Student: The target is a type II toxin-antitoxin system RelE/ParE family toxin from an unclassified Butyrivibrio.

Target sequence: MDNYQIVMTPRARFELEEAFVAILELSASLDIAENYIDSIKNAVDQLSAFPKRGRIRERGEFAGKGYREIYIKEYTVIYRINEQALQIQIVAIKPSSIK

Starting minibinder: MSEKEKAERLWEIALEFLDRWEEFVRAAGDKISPEERKEQFEAIAERLEKVKENEGATFAELFEILKEMLESLRKFVQ

Folding the sequences together gives this model.
Amino acid sequence: MDNYQIVMTPRARFELEEAFVAILELSASLDIAENYIDSIKNAVDQLSAFPKRGRIRERGEFAGKGYREIYIKEYTVIYRINEQALQIQIVAIKPSSIK
Amino acid sequence: MSEKEKAERLWEIALEFLDRWEEFVRAAGDKISPEERKEQFEAIAERLEKVKENEGATFAELFEILKEMLESLRKFVQ
Repeated sequence: MDNYQIVMTPRARFELEEAFVAILELSASLDIAENYIDSIKNAVDQLSAFPKRGRIRERGEFAGKGYREIYIKEYTVIYRINEQALQIQIVAIKPSSIK
Repeated sequence: MSEKEKAERLWEIALEFLDRWEEFVRAAGDKISPEERKEQFEAIAERLEKVKENEGATFAELFEILKEMLESLRKFVQ
């Protein structure tokens, strides 16, 4: 059974690095920061089998254009499903407090 | 984790980020001139190399470099 290929845009990859640095600064712990990022990556990887798990994003950037979102810890992962290519494109990873 | 071990791990993370720097800059497209791209890359790479050569970059020094790398690229990725 296979499923959707996860593709991260350069922006989403950059924002994941920003999340790592922010958590490292707050926690002063490499272990906490790395585990936090792994949790986000694991939630993103699960979308390969559960592409419609995230709800349609209705507010803020990407709202109203069919993008979906999932919440992981204090971050929101924003993505779009390309059914024809069997791909999930991760377009942003933002603190949930930011729209 | 000892201070030395933390610094070594953060050094590896900074090098991994520098390896992806070309991808981030390419995604920025026309937001940064080719000359500025090269200048920023070389400045960051030189700082990382200099810190490594001085025997025992501290965690704090490496963390500041990592934050500066992110800051210098943020305006071009967004």

Tutor: All structures and binding effects here are computed predictions, not measurements.

Student: The first trial is Phe63→Ala, in the binder's third helix, where the ring rests against target Val21, Leu24 and Glu25. What happens?

Tutor: It is expected to enhance affinity greatly and becomes the current lead. Alanine still touches target Leu24 and Glu25, while contacts along the binder's first helix shift. The ring may have been too bulky for the helices to settle well.

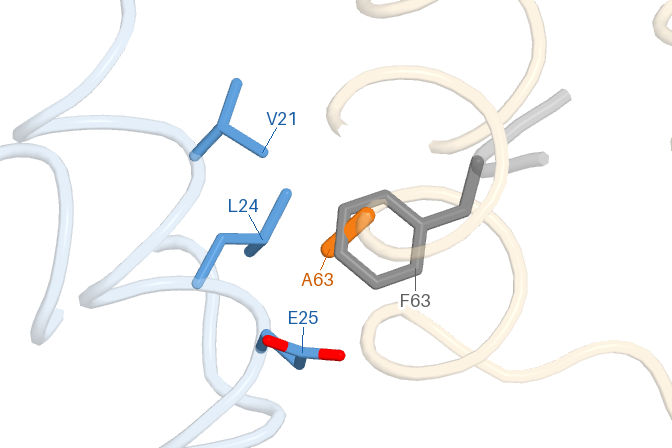
Phe63→Ala beside target Val21, Leu24 and Glu25, with the old side chain gray, the new one orange and target residues blue. The close-ups each come from a single predicted structure, whose polar contacts are dashed; the text follows the consensus of the predictions, so the two can differ.

Student: What about Ala63→Phe with Leu73→Tyr? The alanine touches target Leu24 and Glu25, and the leucine meets target Phe14.

Tutor: The pair is expected to reduce affinity sharply, and no reliable binding pose emerges. Both mutations add bulk, so crowding is plausible. The starting design held a pose with Phe63, which casts suspicion on the tyrosine too.

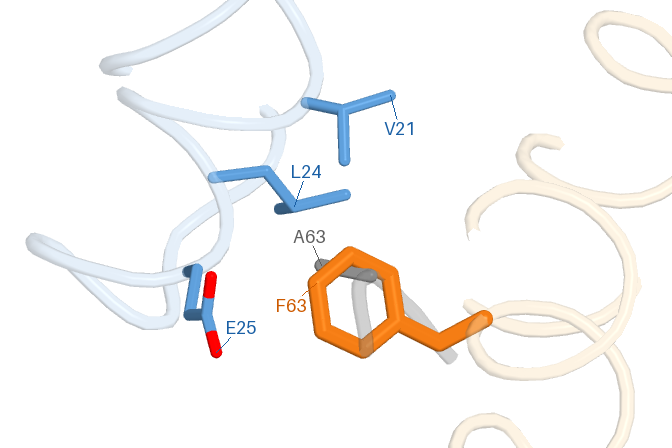
Ala63→Phe with target Val21, Leu24 and Glu25.

Student: In the binder's first helix, Phe24 lies against target Arg13, Phe14 and Glu17. How does Phe24→Tyr fare?

Tutor: A large reduction in affinity is expected. Tyrosine hydrogen-bonds to target Glu17 but loses the Arg13 contact. The new bond may not repay the cost of burying a hydroxyl.

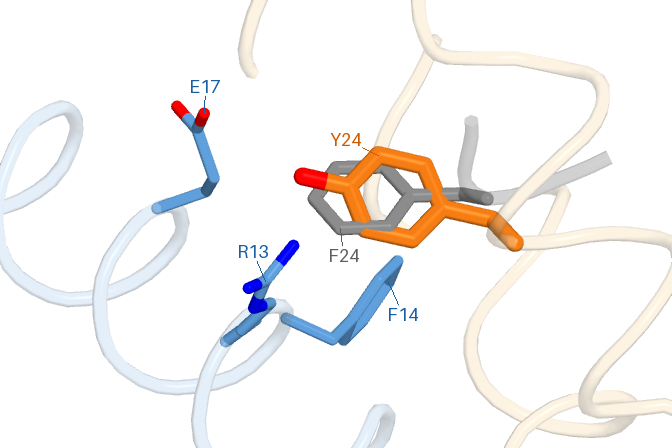
Phe24→Tyr with target Arg13, Phe14 and Glu17.

Student: And Arg9→Asn with Arg20→Met? The first arginine touches target Leu30, and the second forms a salt bridge with target Glu17.

Tutor: Together they are expected to reduce affinity substantially. Both replacements keep touching those partners, but the salt bridge disappears. Removing two positive charges near an acidic surface could be costly, though neither mutation is tested alone.

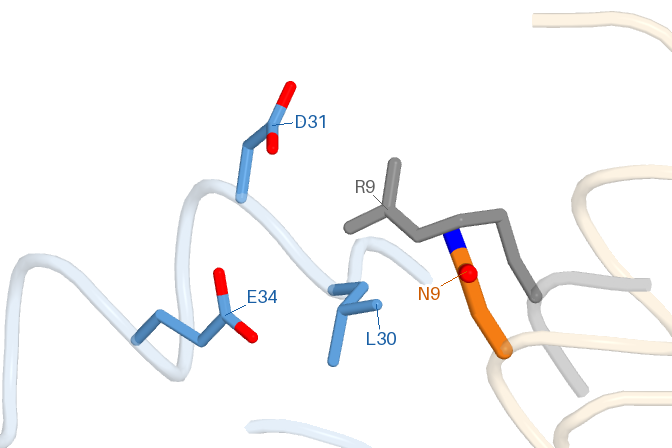
Arg9→Asn with target Leu30, Asp31 and Glu34.

Student: Leu62, in the binder's third helix, has no stable contact with the target. What does Leu62→Val do?

Tutor: It is expected to reduce affinity. Valine makes no stable contact either, so the interface offers no explanation. Its branching near the backbone may suit the helix less well.

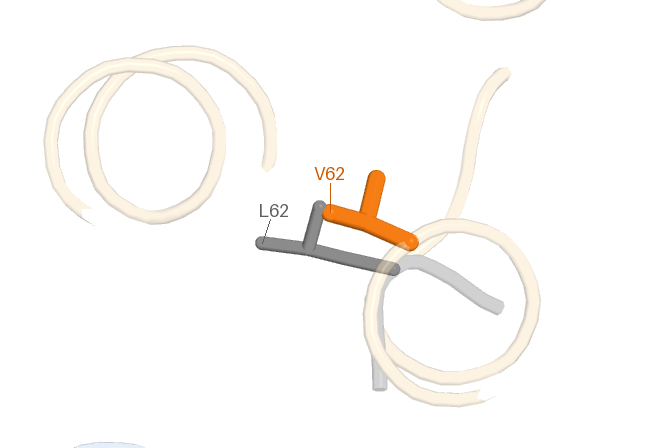
Leu62→Val, with no target residue close enough to show.

Student: Next is Arg20→Asn with Val25→Leu. Arg20 has its salt bridge to target Glu17, while Val25 has no lasting target contact.

Tutor: This pair is expected to enhance affinity, and both mutations enter the current lead. Asn20 hydrogen-bonds to target Glu17, and Leu25 stays off the target. Binder Leu10 now meets target Phe20 and Leu24, and binder Arg9 regains a salt bridge to target Glu34. The first helix may sit better, but I cannot divide the credit.

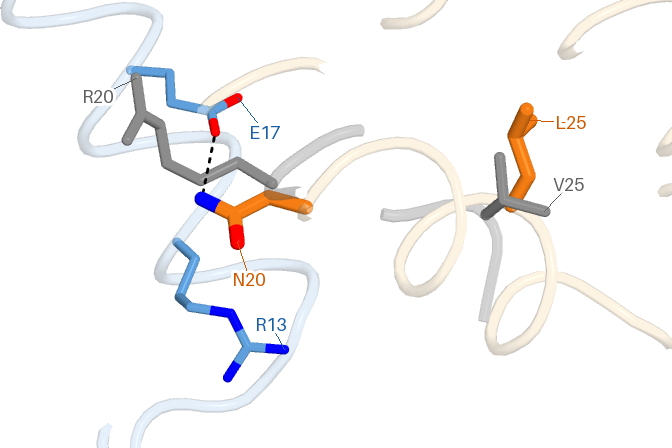
Arg20→Asn and Val25→Leu with target Arg13 and Glu17, the old binder overlaid on the new pose.

Student: What of Asn20→Glu with Arg74→Gln? Asn20 bonds to target Glu17, and Arg74, in the third helix, pairs with target Glu15 and Glu18 while lying near target Arg11.

Tutor: Expect a steep reduction in affinity, with no trustworthy pose predicted. Glu20 would probably repel target Glu17, and neutral glutamine cannot form salt bridges. Either or both could be responsible.

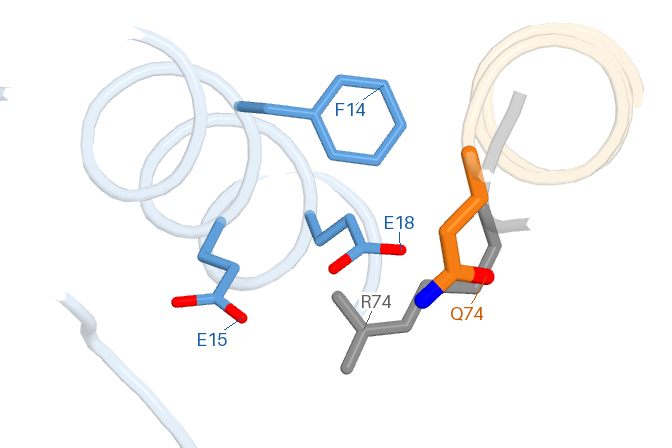
Arg74→Gln with target Phe14, Glu15 and Glu18.

Student: Binder Lys67 lies against target Val21 and forms a salt bridge with target Glu25. How about Lys67→Phe?

Tutor: Affinity is expected to stay about the same, so the current lead keeps lysine. The ring touches both residues, and its nonpolar contact may offset the lost charge pair.

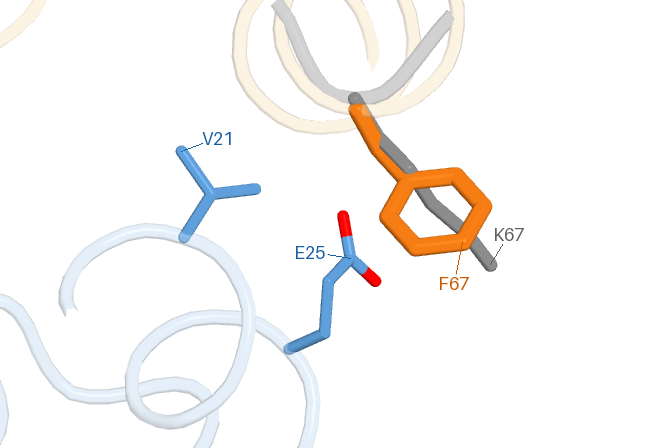
Lys67→Phe with target Val21 and Glu25.

Student: Arg47, in the binder's second helix, makes no persistent target contact. What follows from Arg47→Lys?

Tutor: It is expected to reduce affinity markedly. Lysine also stays off the target, and binder Trp21 gains a contact with target Phe14. Those contacts do not explain the result.

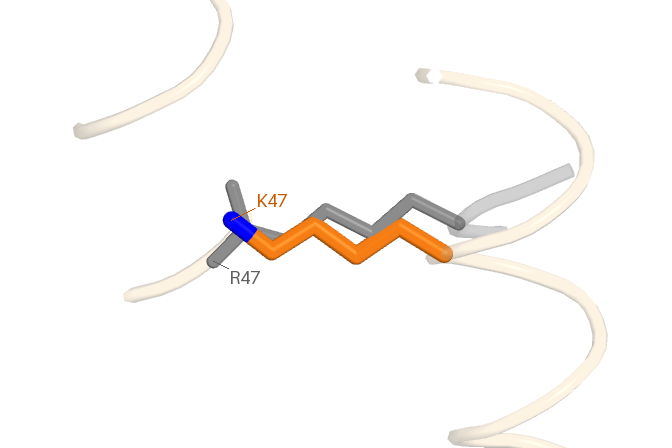
Arg47→Lys, with no target residue within drawing range.

Student: In the current lead, binder Phe24 touches target Pro10, Arg11 and Phe14. What does Phe24→Tyr do in this setting?

Tutor: Again it is expected to reduce affinity, though less severely. Tyrosine loses target Arg11 but hydrogen-bonds to Glu17 and to the backbone of Arg13 and Phe14. Both trials suggest that this site prefers a nonpolar ring, even when a hydroxyl finds partners.

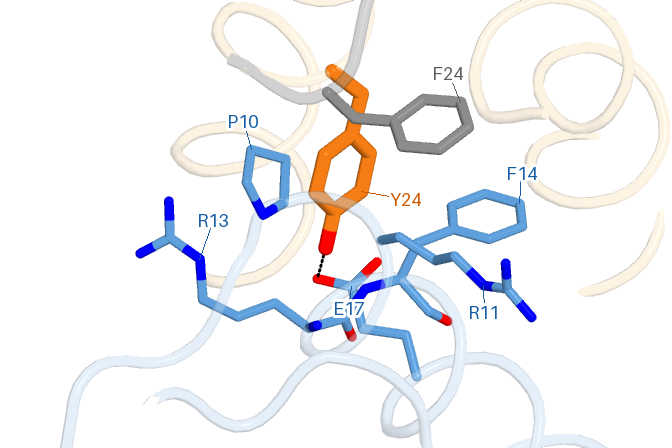
Phe24→Tyr with target Pro10, Arg11, Arg13, Phe14 and Glu17.

Student: And Glu53→Arg, at another second-helix position without a stable target contact?

Tutor: A large reduction in affinity is expected. Arginine makes no stable contact either, yet binder Leu10 and Phe17 lose target Phe20, and binder Trp21 loses its hydrogen bond to target Glu17. The charge reversal may disturb the helix bundle indirectly.

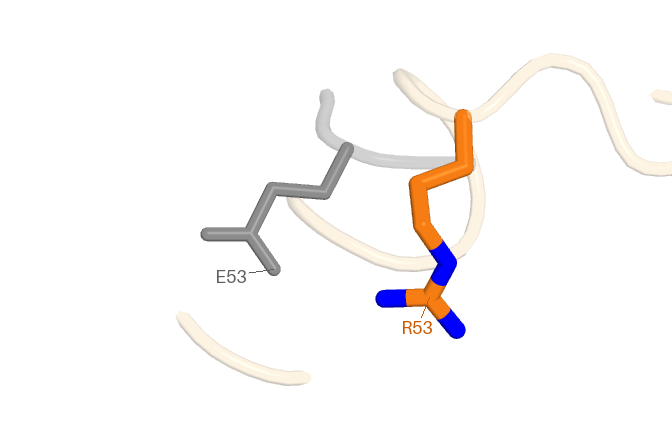
Glu53→Arg, with no target residue near enough to appear.

Student: Glu23, in the binder's first helix, touches target Pro10 and forms a salt bridge with target Arg13. What about Glu23→Leu?

Tutor: That is expected to reduce affinity considerably. Leucine touches target Arg13 but cannot pair with its charge, and binder Leu10 and Phe17 come away from target Phe20. The salt bridge probably helps position this helix.

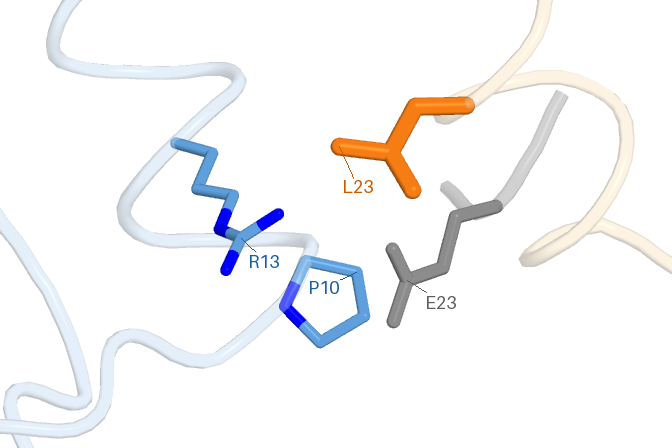
Glu23→Leu with target Pro10 and Arg13.

Student: Binder Phe17 sits against target Glu17 and Phe20. How does Phe17→Ile turn out?

Tutor: The expected reduction in affinity is large. Isoleucine keeps target Glu17 but loses Phe20, as does binder Leu10, and binder Trp21's hydrogen bond disappears. A shorter, branched side chain seems unable to replace the ring's reach.

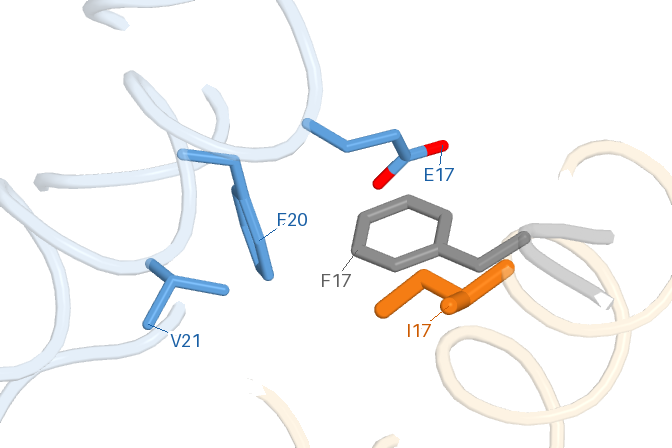
Phe17→Ile with target Glu17, Phe20 and Val21.

Student: Then Trp21→Gln, where the binder's tryptophan hydrogen-bonds to target Glu17?

Tutor: It is expected to reduce affinity greatly. Glutamine touches target Phe14 but does not make the hydrogen bond, and binder Leu10 loses target Phe20. The rigid indole probably holds its donor in place better than a flexible amide can.

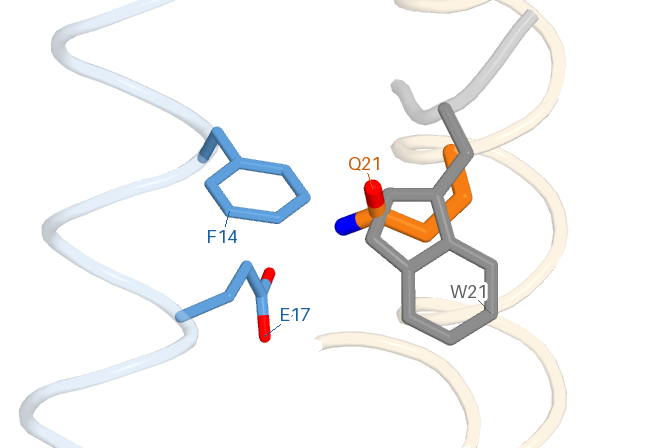
Trp21→Gln with target Phe14 and Glu17.

Student: Glu64, in the binder's third helix, has no lasting contact with the target. What does Glu64→Gln do?

Tutor: This mutation is expected to enhance affinity and joins the current lead. Glutamine stays off the target, while binder Trp21 gains a contact with target Phe14. That contact also appeared with Arg47→Lys, so it is a weak explanation. Removing a negative charge may ease repulsion from the target's glutamates.

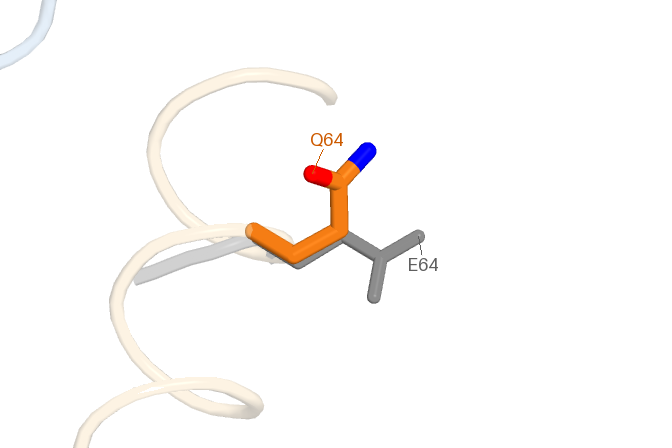
Glu64→Gln, with no target residue close enough to draw.

Student: What about Phe17→Tyr with Glu23→Gln? The ring touches target Glu17 and Phe20, and the glutamate meets target Pro10 and Arg13.

Tutor: The combination is expected to reduce affinity sharply. Tyr17 keeps both contacts, but Gln23 has no stable partner, and binder Phe24 and Leu73 lose target Phe14. The missing salt bridge fits the Glu23→Leu result, though the tyrosine may contribute.

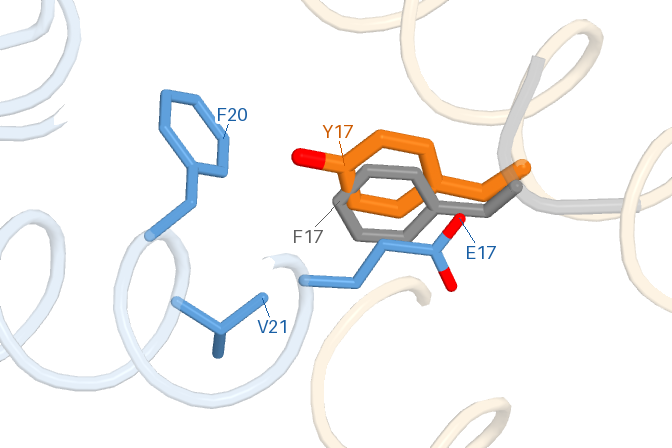
Phe17→Tyr with target Glu17, Phe20 and Val21.

Student: Which design comes out best overall?

Tutor: The one carrying Arg20→Asn, Val25→Leu, Phe63→Ala and Glu64→Gln. Its interface is confidently predicted, and its affinity is expected to be greatly enhanced over the start.

Final sequence: MSEKEKAERLWEIALEFLDNWEEFLRAAGDKISPEERKEQFEAIAERLEKVKENEGATFAELAQILKEMLESLRKFVQ

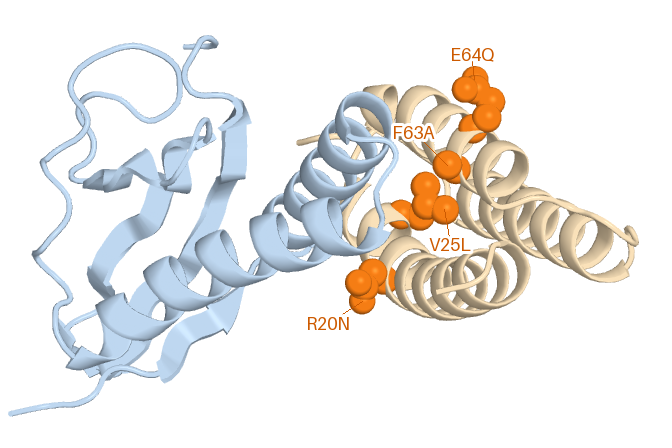
The final complex, with the target pale blue, the binder pale orange and side chains that differ from the start as orange spheres.

Student: So what does this target want from a binder?

Tutor: The predictions favor nonpolar side chains from the first and third helices covering the target's helical face. Binder Trp21, Phe24, Leu70, Leu73 and Val77 surround target Phe14. Binder Leu10, Ile13 and Phe17 meet target Phe20, and binder Phe59 covers target Leu24 and Leu30. Of these, positions 17, 21 and 24 fare best with their original rings. Nearby, position 63 favors a small side chain.

For polar contacts, the favored design offers target Glu17 neutral hydrogen-bond donors, Asn20 and Trp21. It pairs binder Glu23 with target Arg13, binder Arg9 with target Glu34, and binder Arg74 with target Glu15 and Glu18, although neither arginine is tested alone. Position 67 accepts lysine or phenylalanine.

The predictions argue against bulk at 63, a hydroxyl at 24, losing the charge at 23 and, more tentatively, acidic side chains near the target's glutamates. They also favor keeping binder Arg47, Glu53 and Leu62, which matter despite making no stable contact with the target.